The target is a carrier domain-containing protein from Actinomycetes, with this sequence: MSENDRVLVDALTDLVRRTAYQICGEQPGVPQPEQLSDLDSFSVVQVLLELEKSTELMLLEELGSFRGSTFEELAENIVEIARDRNATPELAGRVRDLASSDQAPSA

The starting binder was a nanobody with this sequence: QVQLVESGGRLVQTGGSLRLSCAASGDTSSIDVMGWFRQAPGKEREFVAAILWKDGITYYADSVAGRFTISRDNAKNTVALQMNSLKPEDTAIYYCAALVRYRDGGFTIYWGQGTQVTVSS

Here is the predicted structure of the unmutated complex.
């Protein structure tokens, strides 16, 4: 894995974590997850759908089989998908832009 | 391994109704969520509807809410999508999907081959 890929994996891990926090935080009585495996199955689907919007990758189709429990493990798989599609520069740009915007859409 | 087979797609008129069916076979005991996605020509695939296997809770995309109903057959690993008040914008290949969840928290998403729905004006 190149140094650029490691930087991308780290940034994407933060995006995955924030997305999981958002999905769980919108549900009364659901605790903040410490890792991906803490999510129930519909929360996993919601996280994947939201990540598809954020990354513009077809994650539900492309992940195939995911074995792992952590946000970083999912992020590594997403980088792999982007690499196979020759889309790592686009992914890096979108993830960088989302981190800069701080998810605050209002002026 | 899970196999999904969709059926029921065809040509219908605007305002018409259509019922799609998806049968799951193979190692289906770990299916946790089933649902439908669609892809129109020149567009990205979009979520349509899902049903949780445990408690039967349903979810719908805004574009189909109130017009489509997802349901399951209690005795079988089959889901259906009842589509009412169809519009030309509903023209797409409709794909059945199933999410299998593993004990480590991982998952596999299985896809059917799709069934074509065409809504004529």
């Amino acid at each position: 894995m190149s140094e650029n890929d490691r930087v991308l994996v780290d940034a994407l891990t933060d995006l995955v974590r924030r997305t999981a926090y958002q999905i769980c935080g919108e549900q009364p009585g659901v605790p903040q997850p410490e890792q991906l495996s803490d999510l129930d199955s519909f929360s996993v689907v919601q996280v994947l759908l939201e990540l598809e919007k954020s990354t513009e990758l077809m994650l539900l189709e492309e992940l195939g089989s995911f074995r792992g429990s952590t946000f970083e493990e999912l992020a590594e798989n997403i980088v792999e998908i982007a690499r196979d599609r020759n889309a790592t520069p686009e992914l890096a740009g979108r993830v960088r832009d989302l981190a800069s915007s701080d998810q605050a859409p209002s002026a | 391994q899970v196999q999904l087979v969709e059926s029921g797609g065809r040509l219908v008129q605007t305002g018409g109704s259509l019922r799609l069916s998806c049968a799951a076979s193979g190692d289906t005991s770990s299916i946790d969520v089933m649902g439908w996605f669609r892809q129109a020509p020149g567009k990205e695939r979009e979520f349509v509807a899902a049903i949780l296997w445990k408690d039967g809770i349903t979810y719908y995309a805004d574009s189909v809410a109130g017009r489509f109903t997802i349901s399951r057959d209690n005795a079988k690993n089959t889901v259906a999508l009842q589509m009412n008040s169809l519009k030309p914008e509903d023209t797409a290949i409709y794909y059945c999907a199933a999410l299998v969840r593993y004990r480590d928290g991982g998952f596999t998403i299985y896809w059917g081959q799709g069934t074509q729905v065409t809504v004529s004006s």

The site ran from a largely helical stretch of the target, where polar D40 and S41 sat beside hydrophobic F42, V44, L48 and L49, through L60 and L63 to a loop spanning G64 to S69. Residues are numbered sequentially along each chain, not by an antibody scheme. All structures and binding effects here are computed predictions, not experimental findings. Each step was made on the best design so far, called the baseline.

The first step changed L to K at position 52 and Y to F at position 59, both CDR2 residues that rested on target F42. The modelled interface was plausibly more stable, and the pair entered the baseline. K52 added a salt bridge to target D40, while F59 extended its reach to target Q46 and L49. Charge pairing, broader packing or both could have helped.

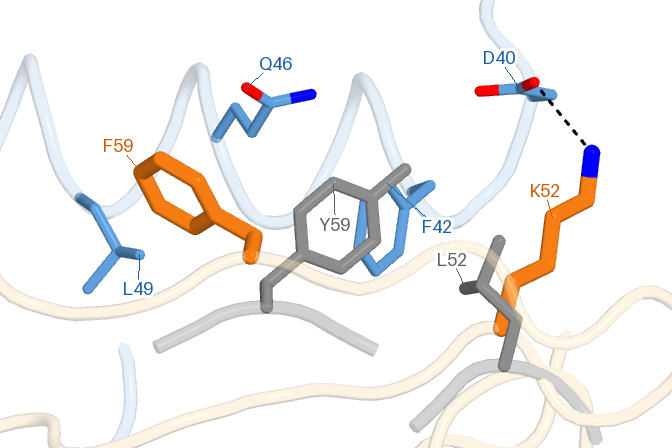
Positions 52 and 59 near target D40, F42, Q46 and L49, with old side chains gray, new ones orange and target residues blue. Dashes in these pictures mark polar contacts in a single prediction; the text counts only contacts that most of the models share.

Next came I to Y at position 51, which only grazed target F42, and R to I at position 101, a CDR3 residue hydrogen-bonded to target S41 and the L39 backbone. Predicted association was strongly disfavored relative to the baseline. Y51 stayed peripheral, and I101 lay against target S41 and V44 but could not replace arginine's hydrogen bonds. Binder D32 and D104 also lost polar links, so a weakened polar network was the likely cost.

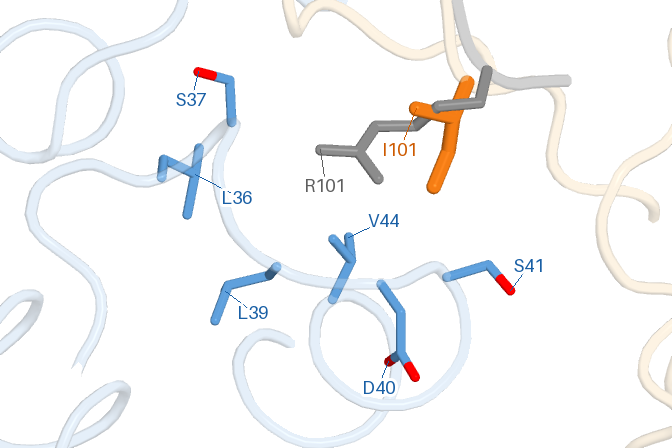
R to I at position 101, beside target L39, D40, S41 and V44.

Step three, in CDR3, changed G to M at position 106, which skimmed the target loop, and T to N at position 108, which hydrogen-bonded to target S65. This binder was predicted to underperform the baseline. Both new side chains engaged target R67, whose salt bridge with binder D104 disappeared, apparently a poor trade.

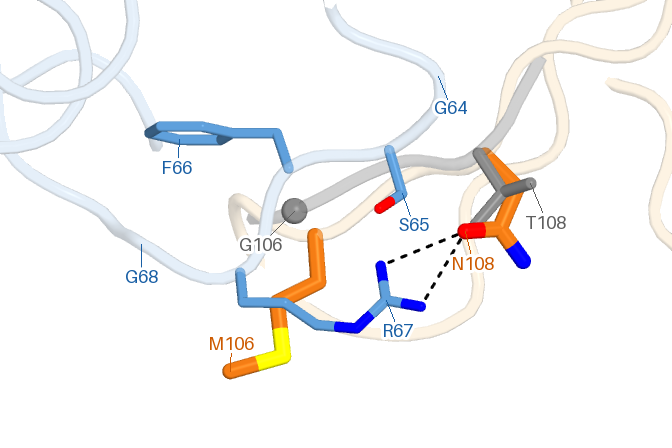
G to M at position 106 and T to N at position 108, along target G64 to G68.

Step four changed D to E at position 32 in CDR1 and R to Y at position 101. Both old residues hydrogen-bonded to target S41, and R101 also to the L39 backbone. The computed verdict for binding was impairment. E32 preserved its contacts, whereas Y101 kept the backbone bond but merely leaned on target S41 and V44. Arginine, with several hydrogen-bond donors, may suit this spot better.

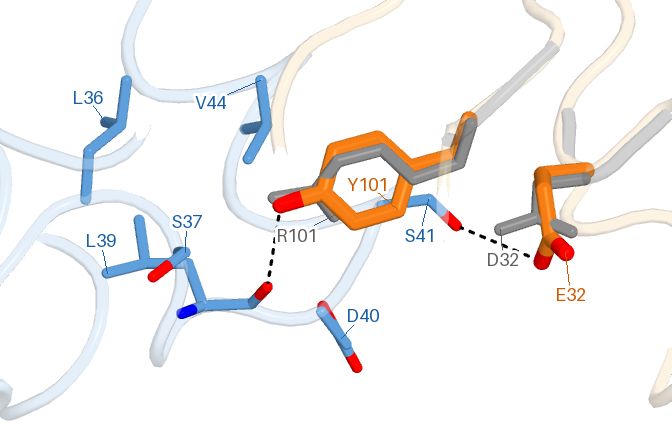
D to E at position 32 and R to Y at position 101, near target L39, S41 and V44.

Step five changed V to L at position 33, which touched target S41, F42 and V45, and Y to F at position 102, which lay against target R67. The variant was predicted to be affinity-enhancing and became the baseline. L33 retained target S41 and F42, and F102 retained R67. Binder F47, L99 and T108 gained packing while other residues lost some, suggesting a subtle resettling, though the contacts gave no clear explanation.

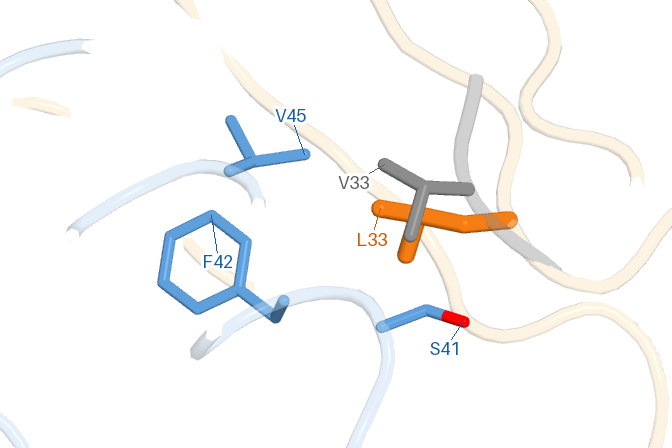
V to L at position 33, beside target S41, F42 and V45.

Step six changed L to H at position 99 and F to W at position 102, which leaned on target S41 and R67 respectively. The predicted grip was much looser than before. Both replacements kept those partners, but binder R101 exchanged its hydrogen bond to target S41 for one to the S37 backbone, and binder D104 lost its bond to target G68. The new rings may have nudged their CDR3 neighbors out of place.

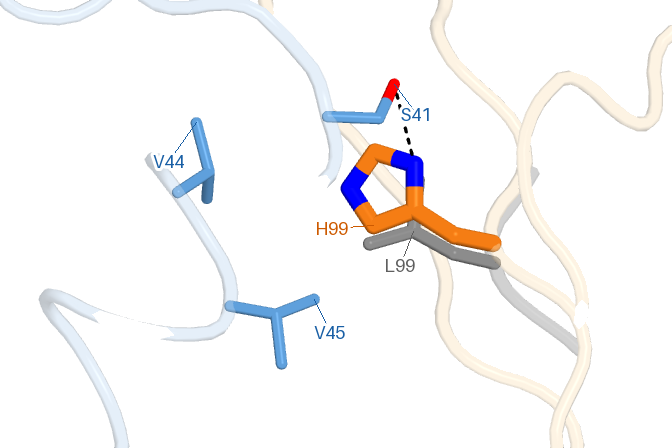
L to H at position 99, near target S41, V44 and V45.

Step seven changed D to L at position 32, which hydrogen-bonded to target S41, and L to F at position 33, which touched target S41 and F42. The modelled interface was plausibly far less stable. The variant could not be placed reliably on the target, so its contacts were unknown. Losing a polar partner while adding bulk next door was one possible cause.

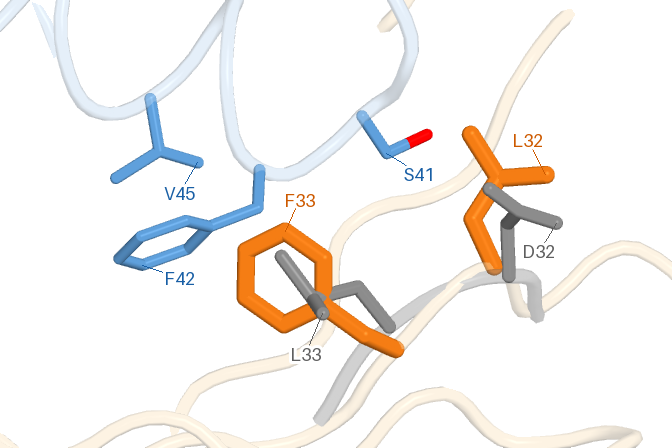
D to L at position 32 and L to F at position 33, overlaid on the earlier pose near target S41, F42 and V45.

Step eight changed F to W at position 107 and T to N at position 108. Binder F107 sat among target V44, L48, L63 and F66, and T108 hydrogen-bonded to target S65. Predicted association was favored over the baseline, and both changes were carried forward. W107 additionally reached target L36 and L74 and hydrogen-bonded to the L63 backbone, while N108 kept the S65 bond. The larger indole, with its NH donor, probably suited this hydrophobic pocket, although neither change was tested alone.

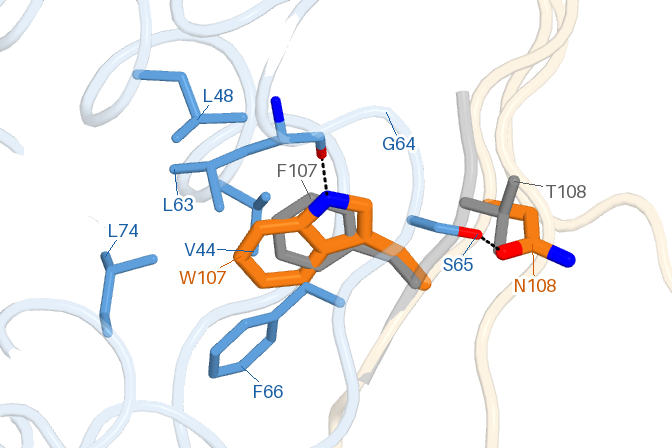
F to W at position 107 and T to N at position 108, among target V44, L48, L63, S65, F66 and L74.

Step nine changed L to G at position 99, now only brushing target S41, V44 and V45, and W to F at position 107, the pocket residue. This binder was predicted to underperform the baseline by a wide margin. F107 gave up target L36, L74 and the L63 hydrogen bond, G99 made little contact, and binder R101 lost its bond to target S41. Beyond the emptier pocket, glycine may have left CDR3 poorly supported.

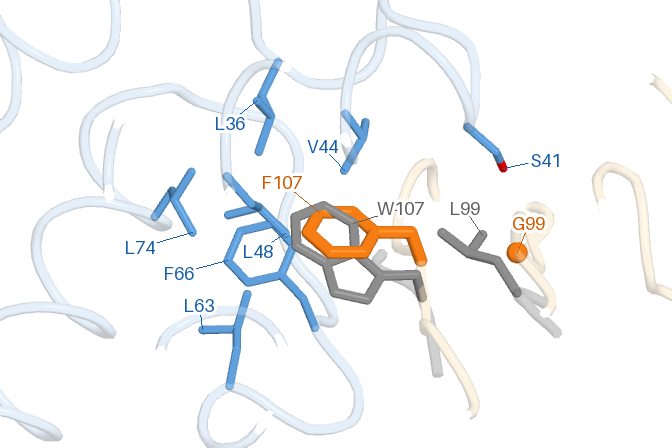
L to G at position 99 and W to F at position 107, near target L36, S41, L63 and L74.

Step ten paired the same pocket change, W to F at position 107, with D to S at position 104, which formed a salt bridge with target R67 and hydrogen bonds with G68 and S69. The computed verdict was impaired binding. S104 scarcely met the loop, and F107 again lacked tryptophan's reach. The penalty was smaller than in step nine, hinting that stripping binder L99 cost more than shortening D104, despite leucine's sparse contacts.

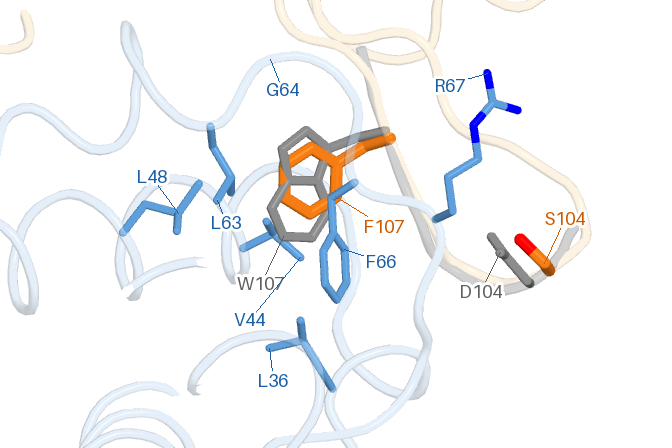
D to S at position 104 and W to F at position 107, near target L48, L63, F66 and R67.

Step eleven changed F to W at position 102, against target R67, and W to I at position 107, in the pocket. The variant was predicted to be strongly affinity-lowering. W102 stayed on target R67, but I107 retained only L63 and F66 of the pocket lining. An underfilled pocket was a reasonable explanation, though W102 may have shared the blame.

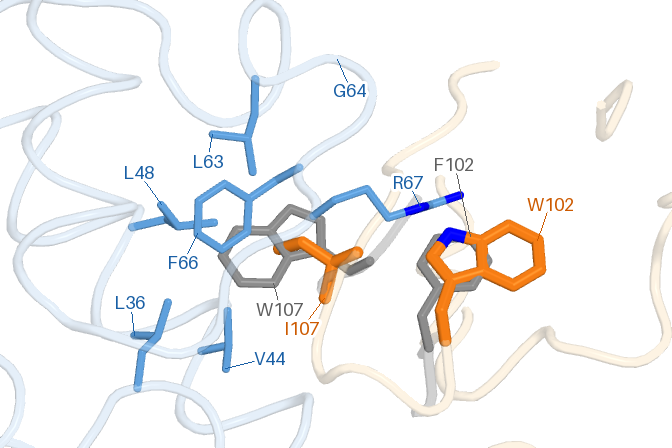
F to W at position 102 and W to I at position 107, near target V44, L63, F66 and R67.

Step twelve changed F to Y at position 59, resting on target F42, and I to L at position 109, whose backbone paired with target G64. The predicted grip was about as tight as before, and the baseline stood. Both residues kept their contacts, presumably because the aromatic ring survived and a backbone bond can tolerate a similar side chain.

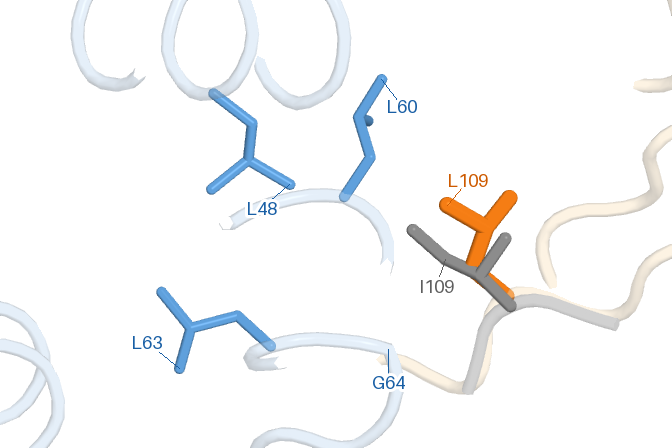
I to L at position 109, beside target L48, L60, L63 and G64.

Step thirteen changed F to L at position 59, on target F42, and G to S at position 105, which lightly touched target S37 and G68. The modelled interface was plausibly much less stable. L59 met target F42 and Q46 and S105 remained marginal, but binder R101 and D104 lost their polar links to target S41 and R67. Either losing the ring or restricting a flexible glycine could have shifted the fit.

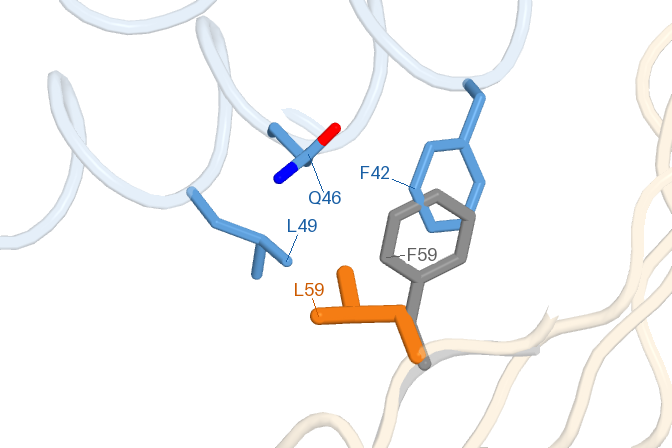
F to L at position 59 near target F42, Q46 and L49, with the old binder overlaid on the new pose.

Step fourteen changed W to V at position 107, in the pocket, and N to Y at position 108, hydrogen-bonded to target S65. Predicted association was heavily disfavored relative to the baseline. The V107 side chain reached only target V44, Y108 lay over target G64 and S65 without a hydrogen bond, and binder I109 lost its backbone pairing. Valine was probably too small to anchor this segment.

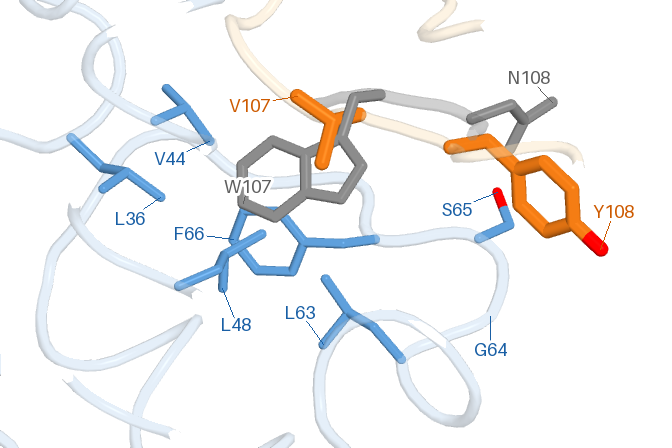
W to V at position 107 and N to Y at position 108, near target V44, G64, S65 and F66.

Step fifteen changed L to V at position 99, on the fringe of target S41, and G to L at position 106, whose backbone bonded to target G68. This binder was expected to fall far short of the baseline. V99 touched target S41, while L106 abandoned the backbone bond to rest on target F66 and R67. Binder F102 and D104 lost their hold on R67, suggesting that leucine crowded them out.

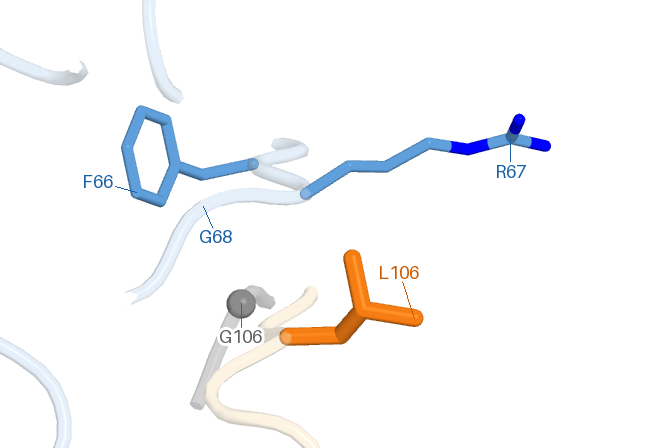
G to L at position 106, beside target F66, R67 and G68.

Step sixteen changed D to F at position 32, hydrogen-bonded to target S41, and F to M at position 59, against target F42. The computed verdict for binding was severe impairment. M59 touched target F42 and Q46, but F32 hardly met S41, and the links from binder R101 to target S41 and from D104 to R67 broke. A nonpolar ring was probably a poor partner for the serine hydroxyl.

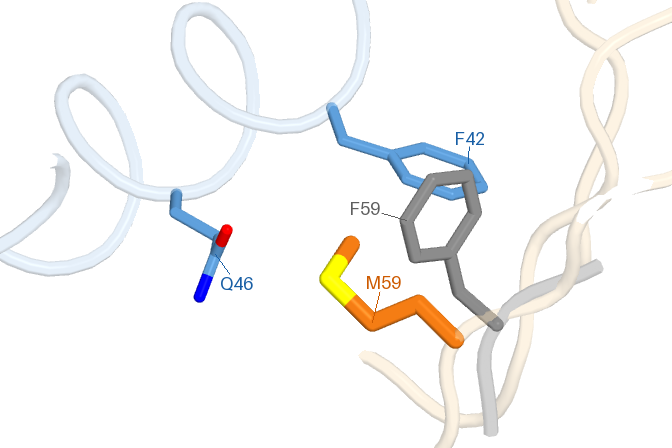
F to M at position 59, beside target F42 and Q46.

Step seventeen changed D to N at position 32, the partner of target S41, and G to S at position 105, at the edge of target S37 and G68. The variant was predicted to be sharply affinity-lowering. Neither new residue made much contact, and the same R101 and D104 links vanished. Position 32 may need its negative charge, but the lost glycine could also have been responsible.

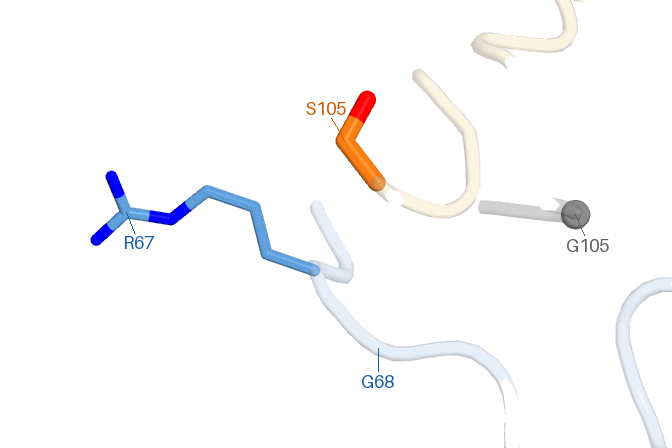
G to S at position 105 near target R67 and G68, with the old binder overlaid on the new pose.

Step eighteen changed K to Y at position 52, salt-bridged to target D40, and G to I at position 106, backbone-bonded to target G68. The predicted grip was looser than before. Y52 traded its salt bridge for packing and hydrogen bonds at target S41 and F42. I106 settled on target R67, apparently displacing binder D104, as methionine and leucine had at this position.

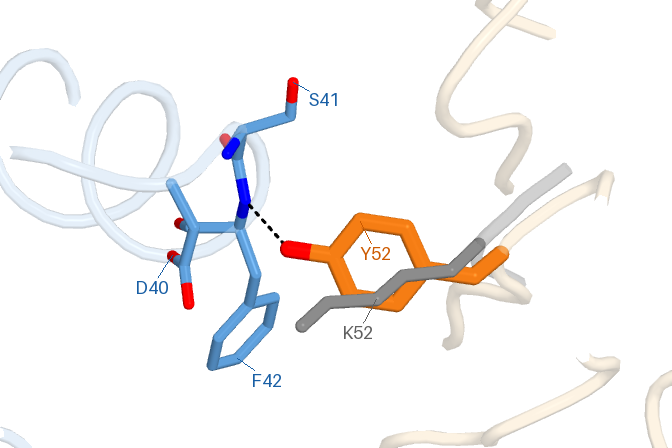
K to Y at position 52, beside target D40, S41 and F42.

The best design was the baseline set in step eight, carrying L33, K52, F59, F102, W107 and N108. It was predicted to bind far better than the starting nanobody, with a confidently modelled interface.

Its sequence was: QVQLVESGGRLVQTGGSLRLSCAASGDTSSIDLMGWFRQAPGKEREFVAAIKWKDGITFYADSVAGRFTISRDNAKNTVALQMNSLKPEDTAIYYCAALVRFRDGGWNIYWGQGTQVTVSS

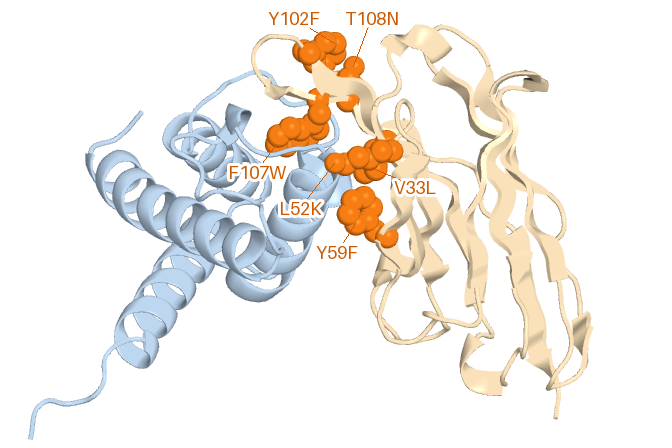
The whole final complex, with the target pale blue, the binder pale orange and side chains that differ from the start as orange spheres.

For this target, the predictions favored a large aromatic anchor at binder position 107, where tryptophan reached target L36, V44, L48, F66 and L74 and hydrogen-bonded to the L63 backbone. Around it, they favored a CDR3 that followed the target loop closely, with D104 and F102 holding target R67, N108 bonding to target S65, and the backbones of G106 and I109 pairing with target G68 and G64. Across the site, they favored acidic D32 and basic R101 at target S41, basic K52 opposite target D40, and hydrophobic L33, F47 and F59 around target F42. The binder's framework added F37 against target L49 and L60, and R45 opposite target E61.

Because changes came in pairs, these individual preferences remain inferences. The predictions argued against smaller side chains at binder position 107, nonpolar ones at 32 or 101, tryptophan at 102, bulk at 106 and loss of the ring at 59. They also favored leaving L99 and G105 alone, since residues that hardly meet the target may still shape the loop that does.